# Substitutions in a minibinder against a Knr4/Smi1-like protein

The target was a Knr4/Smi1-like domain-containing protein from Actinomycetes.

Target sequence: MTDSGLTAGELRDLLDRIARTHGCSVLPPTGGAVAGRGHRVPDNLREFYQLCGGAWLFRDAPYQWRVCGPDDLVPASPRLLTEAIAREIETEVPADLTNGCYVIADGGGAATDPHIVIDLHPTRAGRCYLVGWDTYGLVGEMPVVATSVLELLRWLLSTDGANPTLAPTQGDAYDQA

Starting binder sequence: GPLTFAELREILRELMQRVGEARAAARTDEDRRKVRRVFNVVDGAVATLTRDGSVAPEDLAEAERLVAELDRDLGLR

Computed backbone of the complex, before any changes:
Amino acid sequence: MTDSGLTAGELRDLLDRIARTHGCSVLPPTGGAVAGRGHRVPDNLREFYQLCGGAWLFRDAPYQWRVCGPDDLVPASPRLLTEAIAREIETEVPADLTNGCYVIADGGGAATDPHIVIDLHPTRAGRCYLVGWDTYGLVGEMPVVATSVLELLRWLLSTDGANPTLAPTQGDAYDQA
Amino acid sequence: GPLTFAELREILRELMQRVGEARAAARTDEDRRKVRRVFNVVDGAVATLTRDGSVAPEDLAEAERLVAELDRDLGLR
């Protein structure tokens, strides 16, 4: 699968469209992403951060989104799991896909907001999963919504600030891992 | 005995669903402010559960009371 699939021109066009959309904004570039040891930043995510430092989508709608800039692209498990559950996963399932996941989008602060995580494991780099405080790390509850950040932006725009659980998915992350 | 993590999660999930219904039903600025206040209390309980693995019973009871009050104020139940 082509993890970038698309040119920087398509990302630039989409970001220009976002910047013109009511309730949306694109932030200026602030640098590149840093992934942890053994993880890989896919080309289209690297290109995305060359063009912007994140974005805000649908700020006047029921489900706003903050697309994280590089400084906010952080491992997801410390945010979405208790220490006890994280240690259980490390002990029982050390290869679990949550070990490669980083927060790429959230609602801008609320614990109960939906989150999007991006998988930076080398074999899955660029896959994005819709998760929440109550579904993260659970088999069958982590739908794949995109396989690149460009596809993610298109998916987010298609939600139009509505409930993201009603939007189409590409199956569950654990069925594809 | 005390509620388990899974039981607390299910209770808070239900409370947040009811707040979402109230948000959708709110039509005035006063009602939207009421929804936001109750949302913040329930969201705080979720944050506590995620951080600590538990929620104090009095905090859970307060969240339940506020959601019930919100539902009545908006005519949902």

Every structure, and every verdict on whether a substitution helped, hurt or maintained binding, came from computation rather than measurement.

## Phenylalanine in place of Arg13

The first mutant put an aromatic ring at Arg13, in the binder's first helix. The starting design could not be placed reliably on the target, so the arginine's partners were unknown. Predicted affinity fell. The mutant could not be placed either, leaving no contacts to explain the loss.

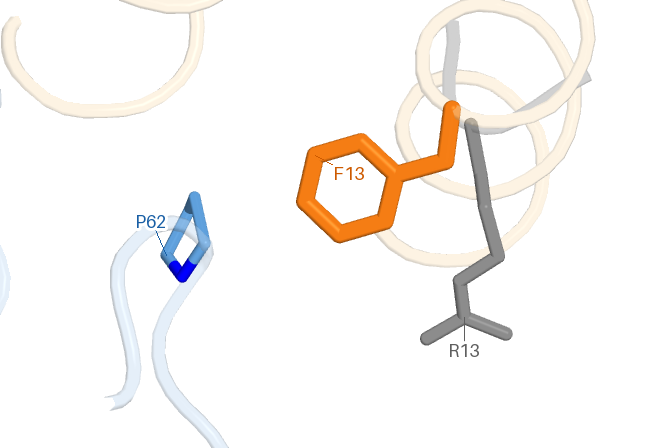
Phenylalanine (orange) in place of binder Arg13 (gray), with target Pro62 (blue). In every panel, a dashed line is a polar contact in that particular model; the text goes by what most predictions agree on, which may be fewer bonds.

## Aspartate in place of Arg9

Binder Arg9, also in the first helix and without known partners, became a short, acidic residue. By the model, this mutant was less likely to bind than the starting design. The charge reversal may have mattered, but the binding geometry remained unresolved.

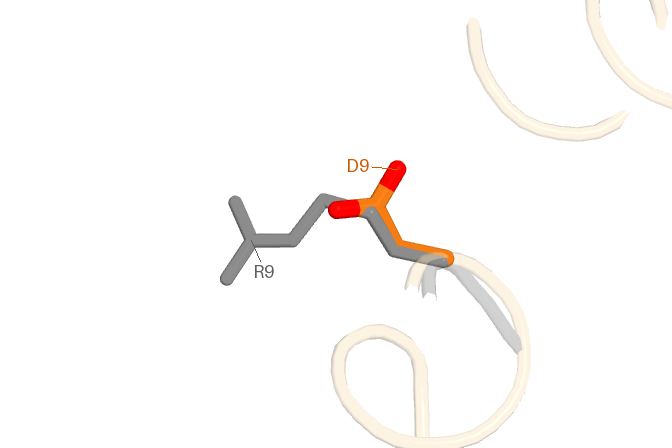
Aspartate in place of binder Arg9.

## Glutamate in place of Thr50

In the second helix, binder Thr50, whose contacts were likewise unknown, gave way to a longer, charged side chain. The substitution was predicted to impair binding. No dependable complex emerged to show why.

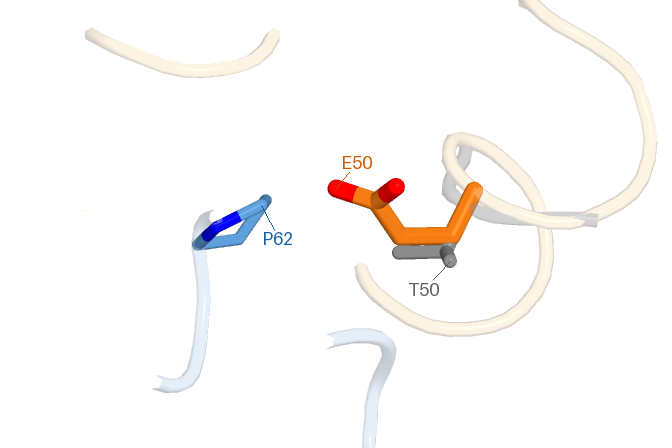
Glutamate in place of binder Thr50, with target Pro62.

## Methionine in place of Asp43

This substitution exchanged the charge of binder Asp43, another second-helix residue with no assigned partner, for a flexible hydrophobic chain. Predicted affinity dropped, and the binder's placement was still too uncertain to suggest a cause.

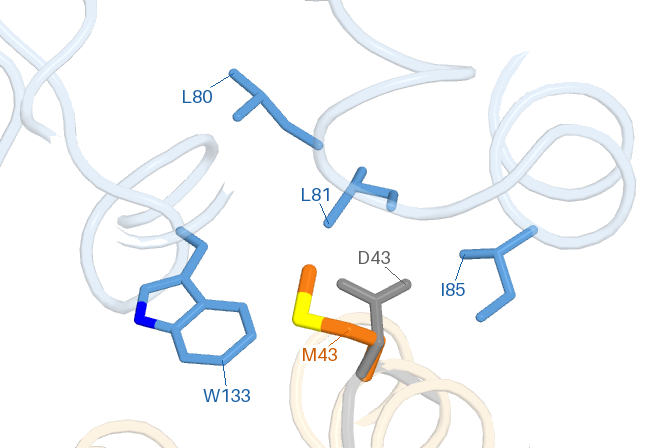
Methionine in place of binder Asp43, with target Leu80, Leu81, Ile85 and Trp133.

## Lysine in place of Arg23

Lysine preserved the positive charge of binder Arg23, a first-helix residue whose contacts were undetermined. Predicted affinity was about the same, as might suit so conservative an exchange. The complex stayed unresolved, and the starting design remained the incumbent, the best design so far.

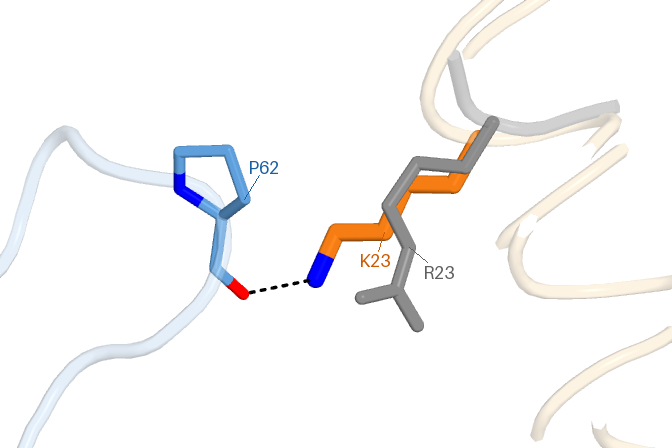
Lysine in place of binder Arg23, with target Pro62.

## Arginine in place of Ile11

A long, charged side chain replaced the binder's hydrophobic Ile11, in the first helix and again without known partners. Predicted affinity rose sharply, and this mutant became the incumbent.

The binder now took a definite position on the target, yet Arg11 made no consistent contact there, so its contacts do not explain the gain. One possibility is that removing a hydrophobic side chain disfavored competing arrangements of the helices.

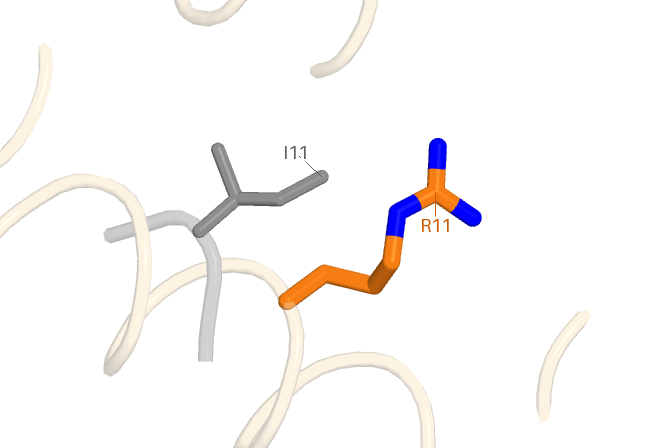
Arginine in place of binder Ile11.

## Serine in place of Gly1

With Arg11 carried forward, serine replaced Gly1, which lay in the binder's terminal loop and had no lasting contact with the target. Modelled binding was essentially unchanged. Serine found no partner either, and the incumbent stayed.

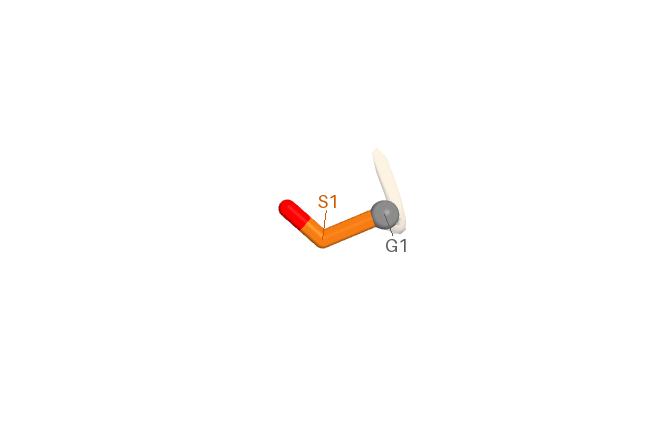
Serine in place of binder Gly1.

## Isoleucine in place of Val46

Val46, in the binder's second helix, rested against target Thr112 and Trp133. Isoleucine offered the same branching with one more carbon. The mutant was less likely to bind, by the model. Isoleucine met the same two residues, which suggests that valine already filled the space and extra bulk crowded it.

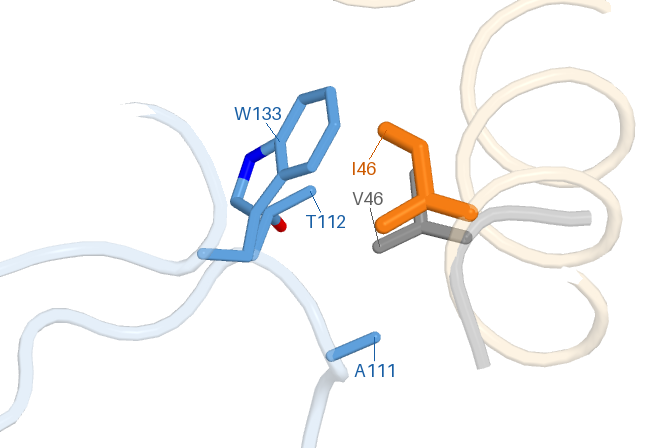
Isoleucine in place of binder Val46, with target Ala111, Thr112 and Trp133.

## Histidine in place of Arg13 and valine in place of Ala47

This mutant altered both helices. In the incumbent, binder Arg13 lay against target Trp133 and Asp134 and formed salt bridges with Asp134 and Glu141, while binder Ala47 grazed target Ala111.

Predicted affinity fell steeply, and the mutant had no well-defined position on the target. Histidine is shorter than arginine and mostly neutral, so it probably could not bridge the two acids. Valine may also have contributed, since neither substitution was tested alone.

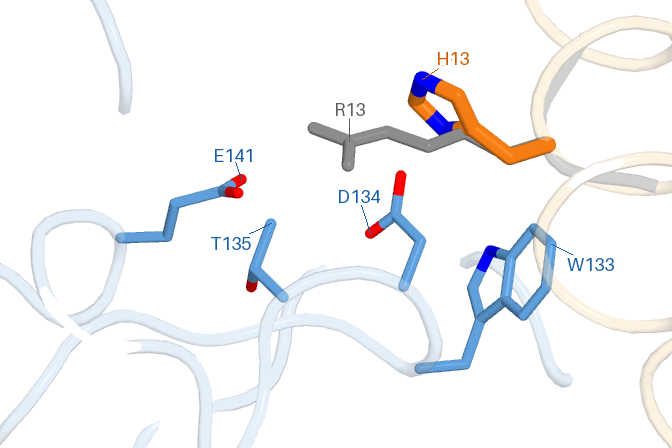
Histidine in place of binder Arg13, with target Trp133, Asp134, Thr135 and Glu141.

## Valine in place of Phe5

Near the start of the binder's first helix, Phe5 pressed its ring against target Leu81 and Ile85. Shrinking it to valine was predicted to impair binding.

Valine only brushed target Thr82. Elsewhere, binder Asp43 gained packing against target Ala111, while binder Arg9 lost its hydrogen bond to the backbone of target Tyr136. The smaller side chain probably fell short of the hydrophobic patch and let the binder shift.

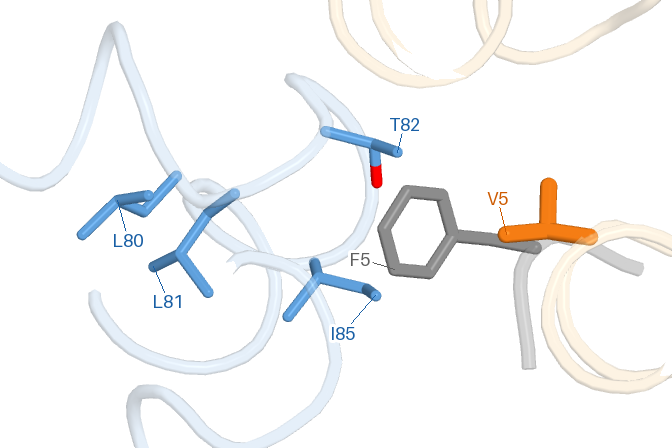
Valine in place of binder Phe5, with target Leu80, Leu81, Thr82 and Ile85.

## Methionine in place of Arg51

Binder Arg51, in the second helix, made only glancing contact with target Thr82. Exchanging it for uncharged methionine left predicted affinity about level, and the incumbent stood. Methionine touched Thr82 just as lightly, so the charge seemed to contribute little.

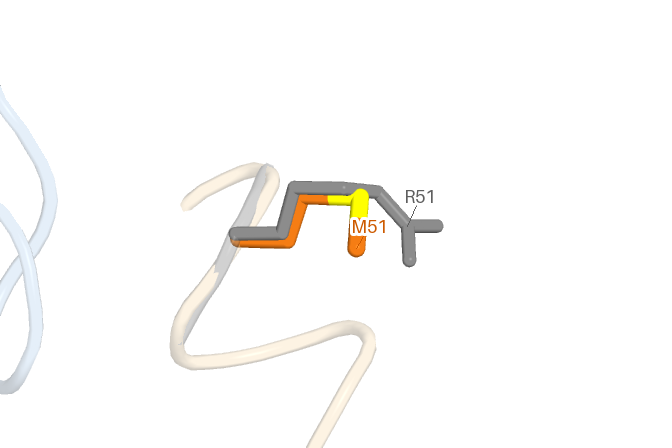
Methionine in place of binder Arg51.

## Glutamine in place of Val46

Glutamine brought a longer, polar side chain to the spot where binder Val46 met target Thr112 and Trp133. By the model, binding became far less likely, and no reliable complex remained. Extra length may have crowded the site, as suspected for isoleucine, and burying an amide without hydrogen-bond partners would add a further cost.

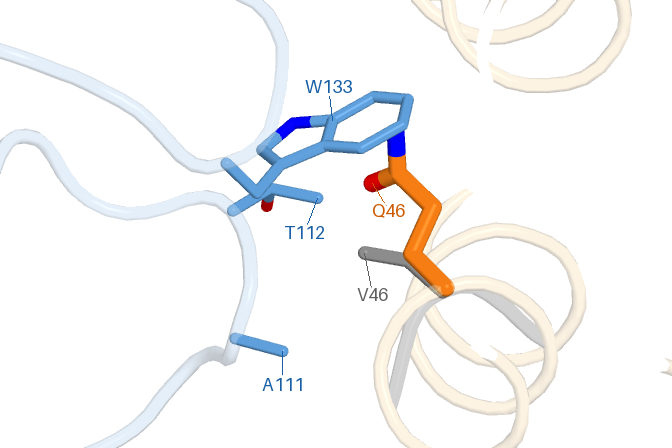
Glutamine in place of binder Val46, with target Ala111, Thr112 and Trp133.

## Leucine in place of Thr50

In the incumbent, binder Thr50 skimmed the target from Pro78 through Thr82, as well as Trp133. The larger, hydrophobic leucine was predicted to improve binding greatly, and this mutant became the incumbent.

Leu50 settled against target Leu80 and Trp133, and binder Phe5 gained packing with target Thr82. Leucine probably turned a loose approach into a snug nonpolar fit. A preference for hydrophobic side chains would also fit the earlier predicted loss with glutamate here.

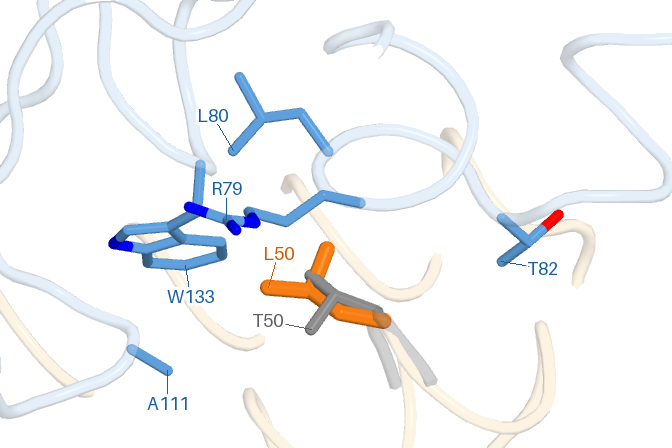
Leucine in place of binder Thr50, with target Arg79, Leu80, Thr82, Ala111 and Trp133.

## Glutamate in place of both Asp43 and Ala47

Two second-helix substitutions were added to the binder carrying Arg11 and Leu50. Its Asp43 had been hydrogen-bonded to target Thr112, and its Ala47 had lightly touched target Ala111. Predicted affinity rose, and both glutamates were carried forward.

Glu43 kept the hydrogen bond, Glu47 still only grazed Ala111, and binder Leu50 lost its packing against target Trp133. These contacts do not account for the gain. Glutamate favors helices more than aspartate does, which might have helped, but neither substitution can be credited separately.

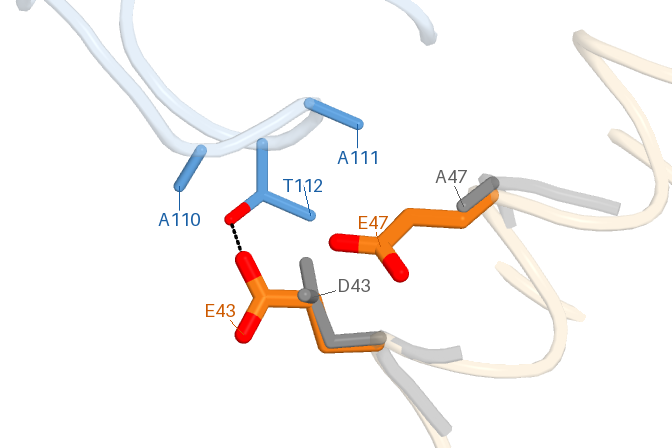
Glutamates in place of binder Asp43 and Ala47, with target Ala110, Ala111 and Thr112.

## Tyrosine in place of both Phe39 and Ala45

In the binder's second helix, Phe39 just reached target Thr112, while Ala45 had no regular partner on the target. With tyrosine at both positions, the mutant was about as likely to bind as the incumbent, by the model, and was not kept. Neither tyrosine added a contact, suggesting that both lay outside the core of the interface.

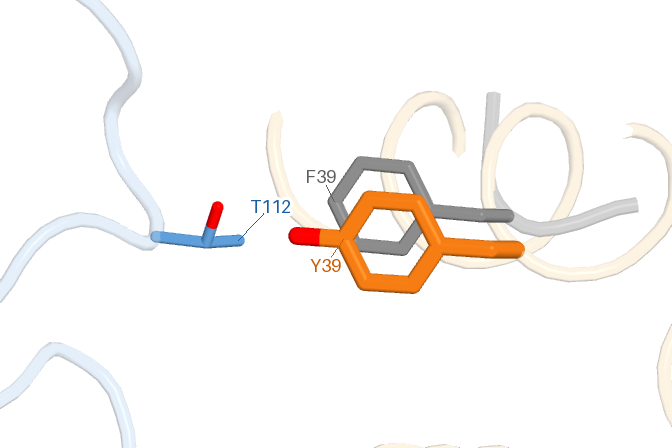
Tyrosine in place of binder Phe39, with target Thr112.

## Proline in place of Ala56

Binder Ala56 sat in a loop and made no sustained contact with the target. Proline, which restricts the backbone, made little difference to predicted affinity and was not retained. It did not engage the target either, and the loop apparently accommodated its ring.

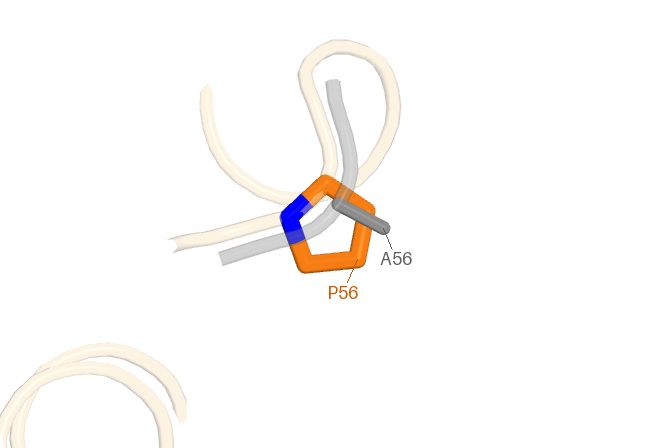
Proline in place of binder Ala56.

## Methionine in place of Val46

Binder Val46, still nestled against target Thr112 and Trp133, was exchanged for a long, unbranched hydrophobic residue. Predicted affinity plunged, and the binder's placement became uncertain. Taken with isoleucine and glutamine, this suggests that hydrophobicity alone was not enough: all three replacements were larger than valine, and the two longest fared worst.

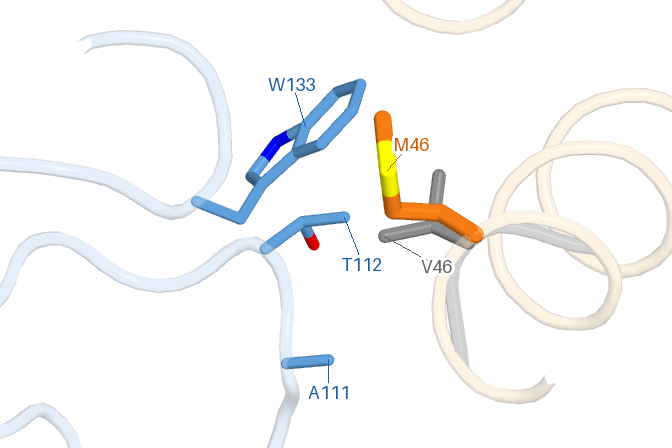
Methionine in place of binder Val46, with target Ala111, Thr112 and Trp133.

## Leucine in place of Phe5

Binder Phe5 now lay across target Leu81, Thr82 and Ile85. Leucine kept the position hydrophobic but removed the ring. The substitution was predicted to impair binding severely, and no trustworthy complex was obtained.

Both aliphatic replacements lost ground, so this patch probably suits a broad, flat side chain. Leucine and valine were tested in different incumbents, however, so the sizes of their losses cannot be compared directly.

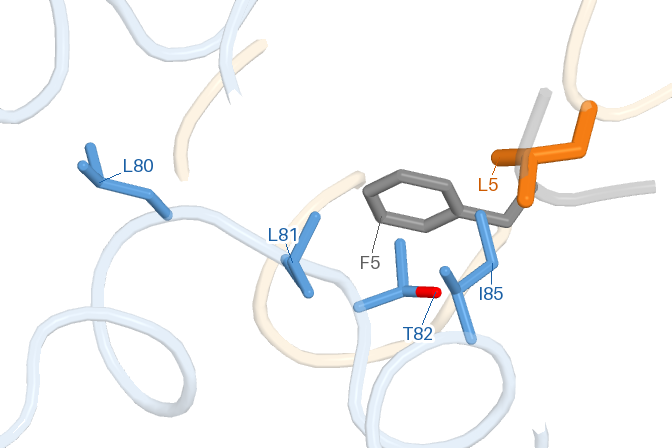
Leucine in place of binder Phe5, with target Leu80, Leu81, Thr82 and Ile85.

## The final design

The best design carried arginine in place of Ile11, glutamate in place of both Asp43 and Ala47, and leucine in place of Thr50. Its predicted affinity was far above that of the starting design, and its interface was modelled with confidence.

Final binder sequence: GPLTFAELRERLRELMQRVGEARAAARTDEDRRKVRRVFNVVEGAVETLLRDGSVAPEDLAEAERLVAELDRDLGLR

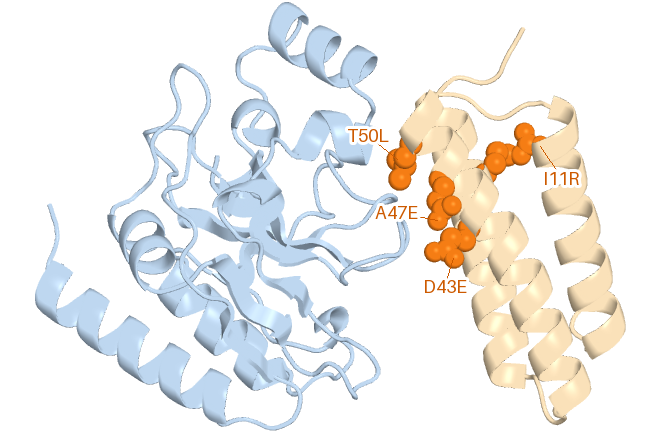
The whole final complex, with the target pale blue, the binder pale orange and the side chains that differ from the start as orange spheres.

## What this target wants from a binder

On the binder's first helix, the predictions favored an aromatic ring at position 5, covering target Leu81, Thr82 and Ile85, and arginines at positions 9 and 13. Arg9 hydrogen-bonded to the backbone of target Trp133 and Tyr136 and lay against Trp133, Asp134 and Leu138, while Arg13 paired with the target's acidic Asp134 and Glu141. Binder Leu12 also rested on Trp133, though it was never varied.

On the second helix, they favored a compact valine at position 46, against target Thr112 and Trp133, and a hydrophobic leucine at position 50, against target Leu80. Position 43 suited an acid able to hydrogen-bond to target Thr112, with glutamates at 43 and 47 favored as a pair. Arginine was strongly preferred to isoleucine at binder position 11, despite lacking a steady partner.

The predictions argued against enlarging binder Val46, trading Phe5 for a smaller aliphatic residue, giving up Arg9 or Arg13, or placing methionine at 43 or glutamate at 50. The substitutions tried at binder positions 1, 23, 39, 45, 51 and 56 offered little in either direction.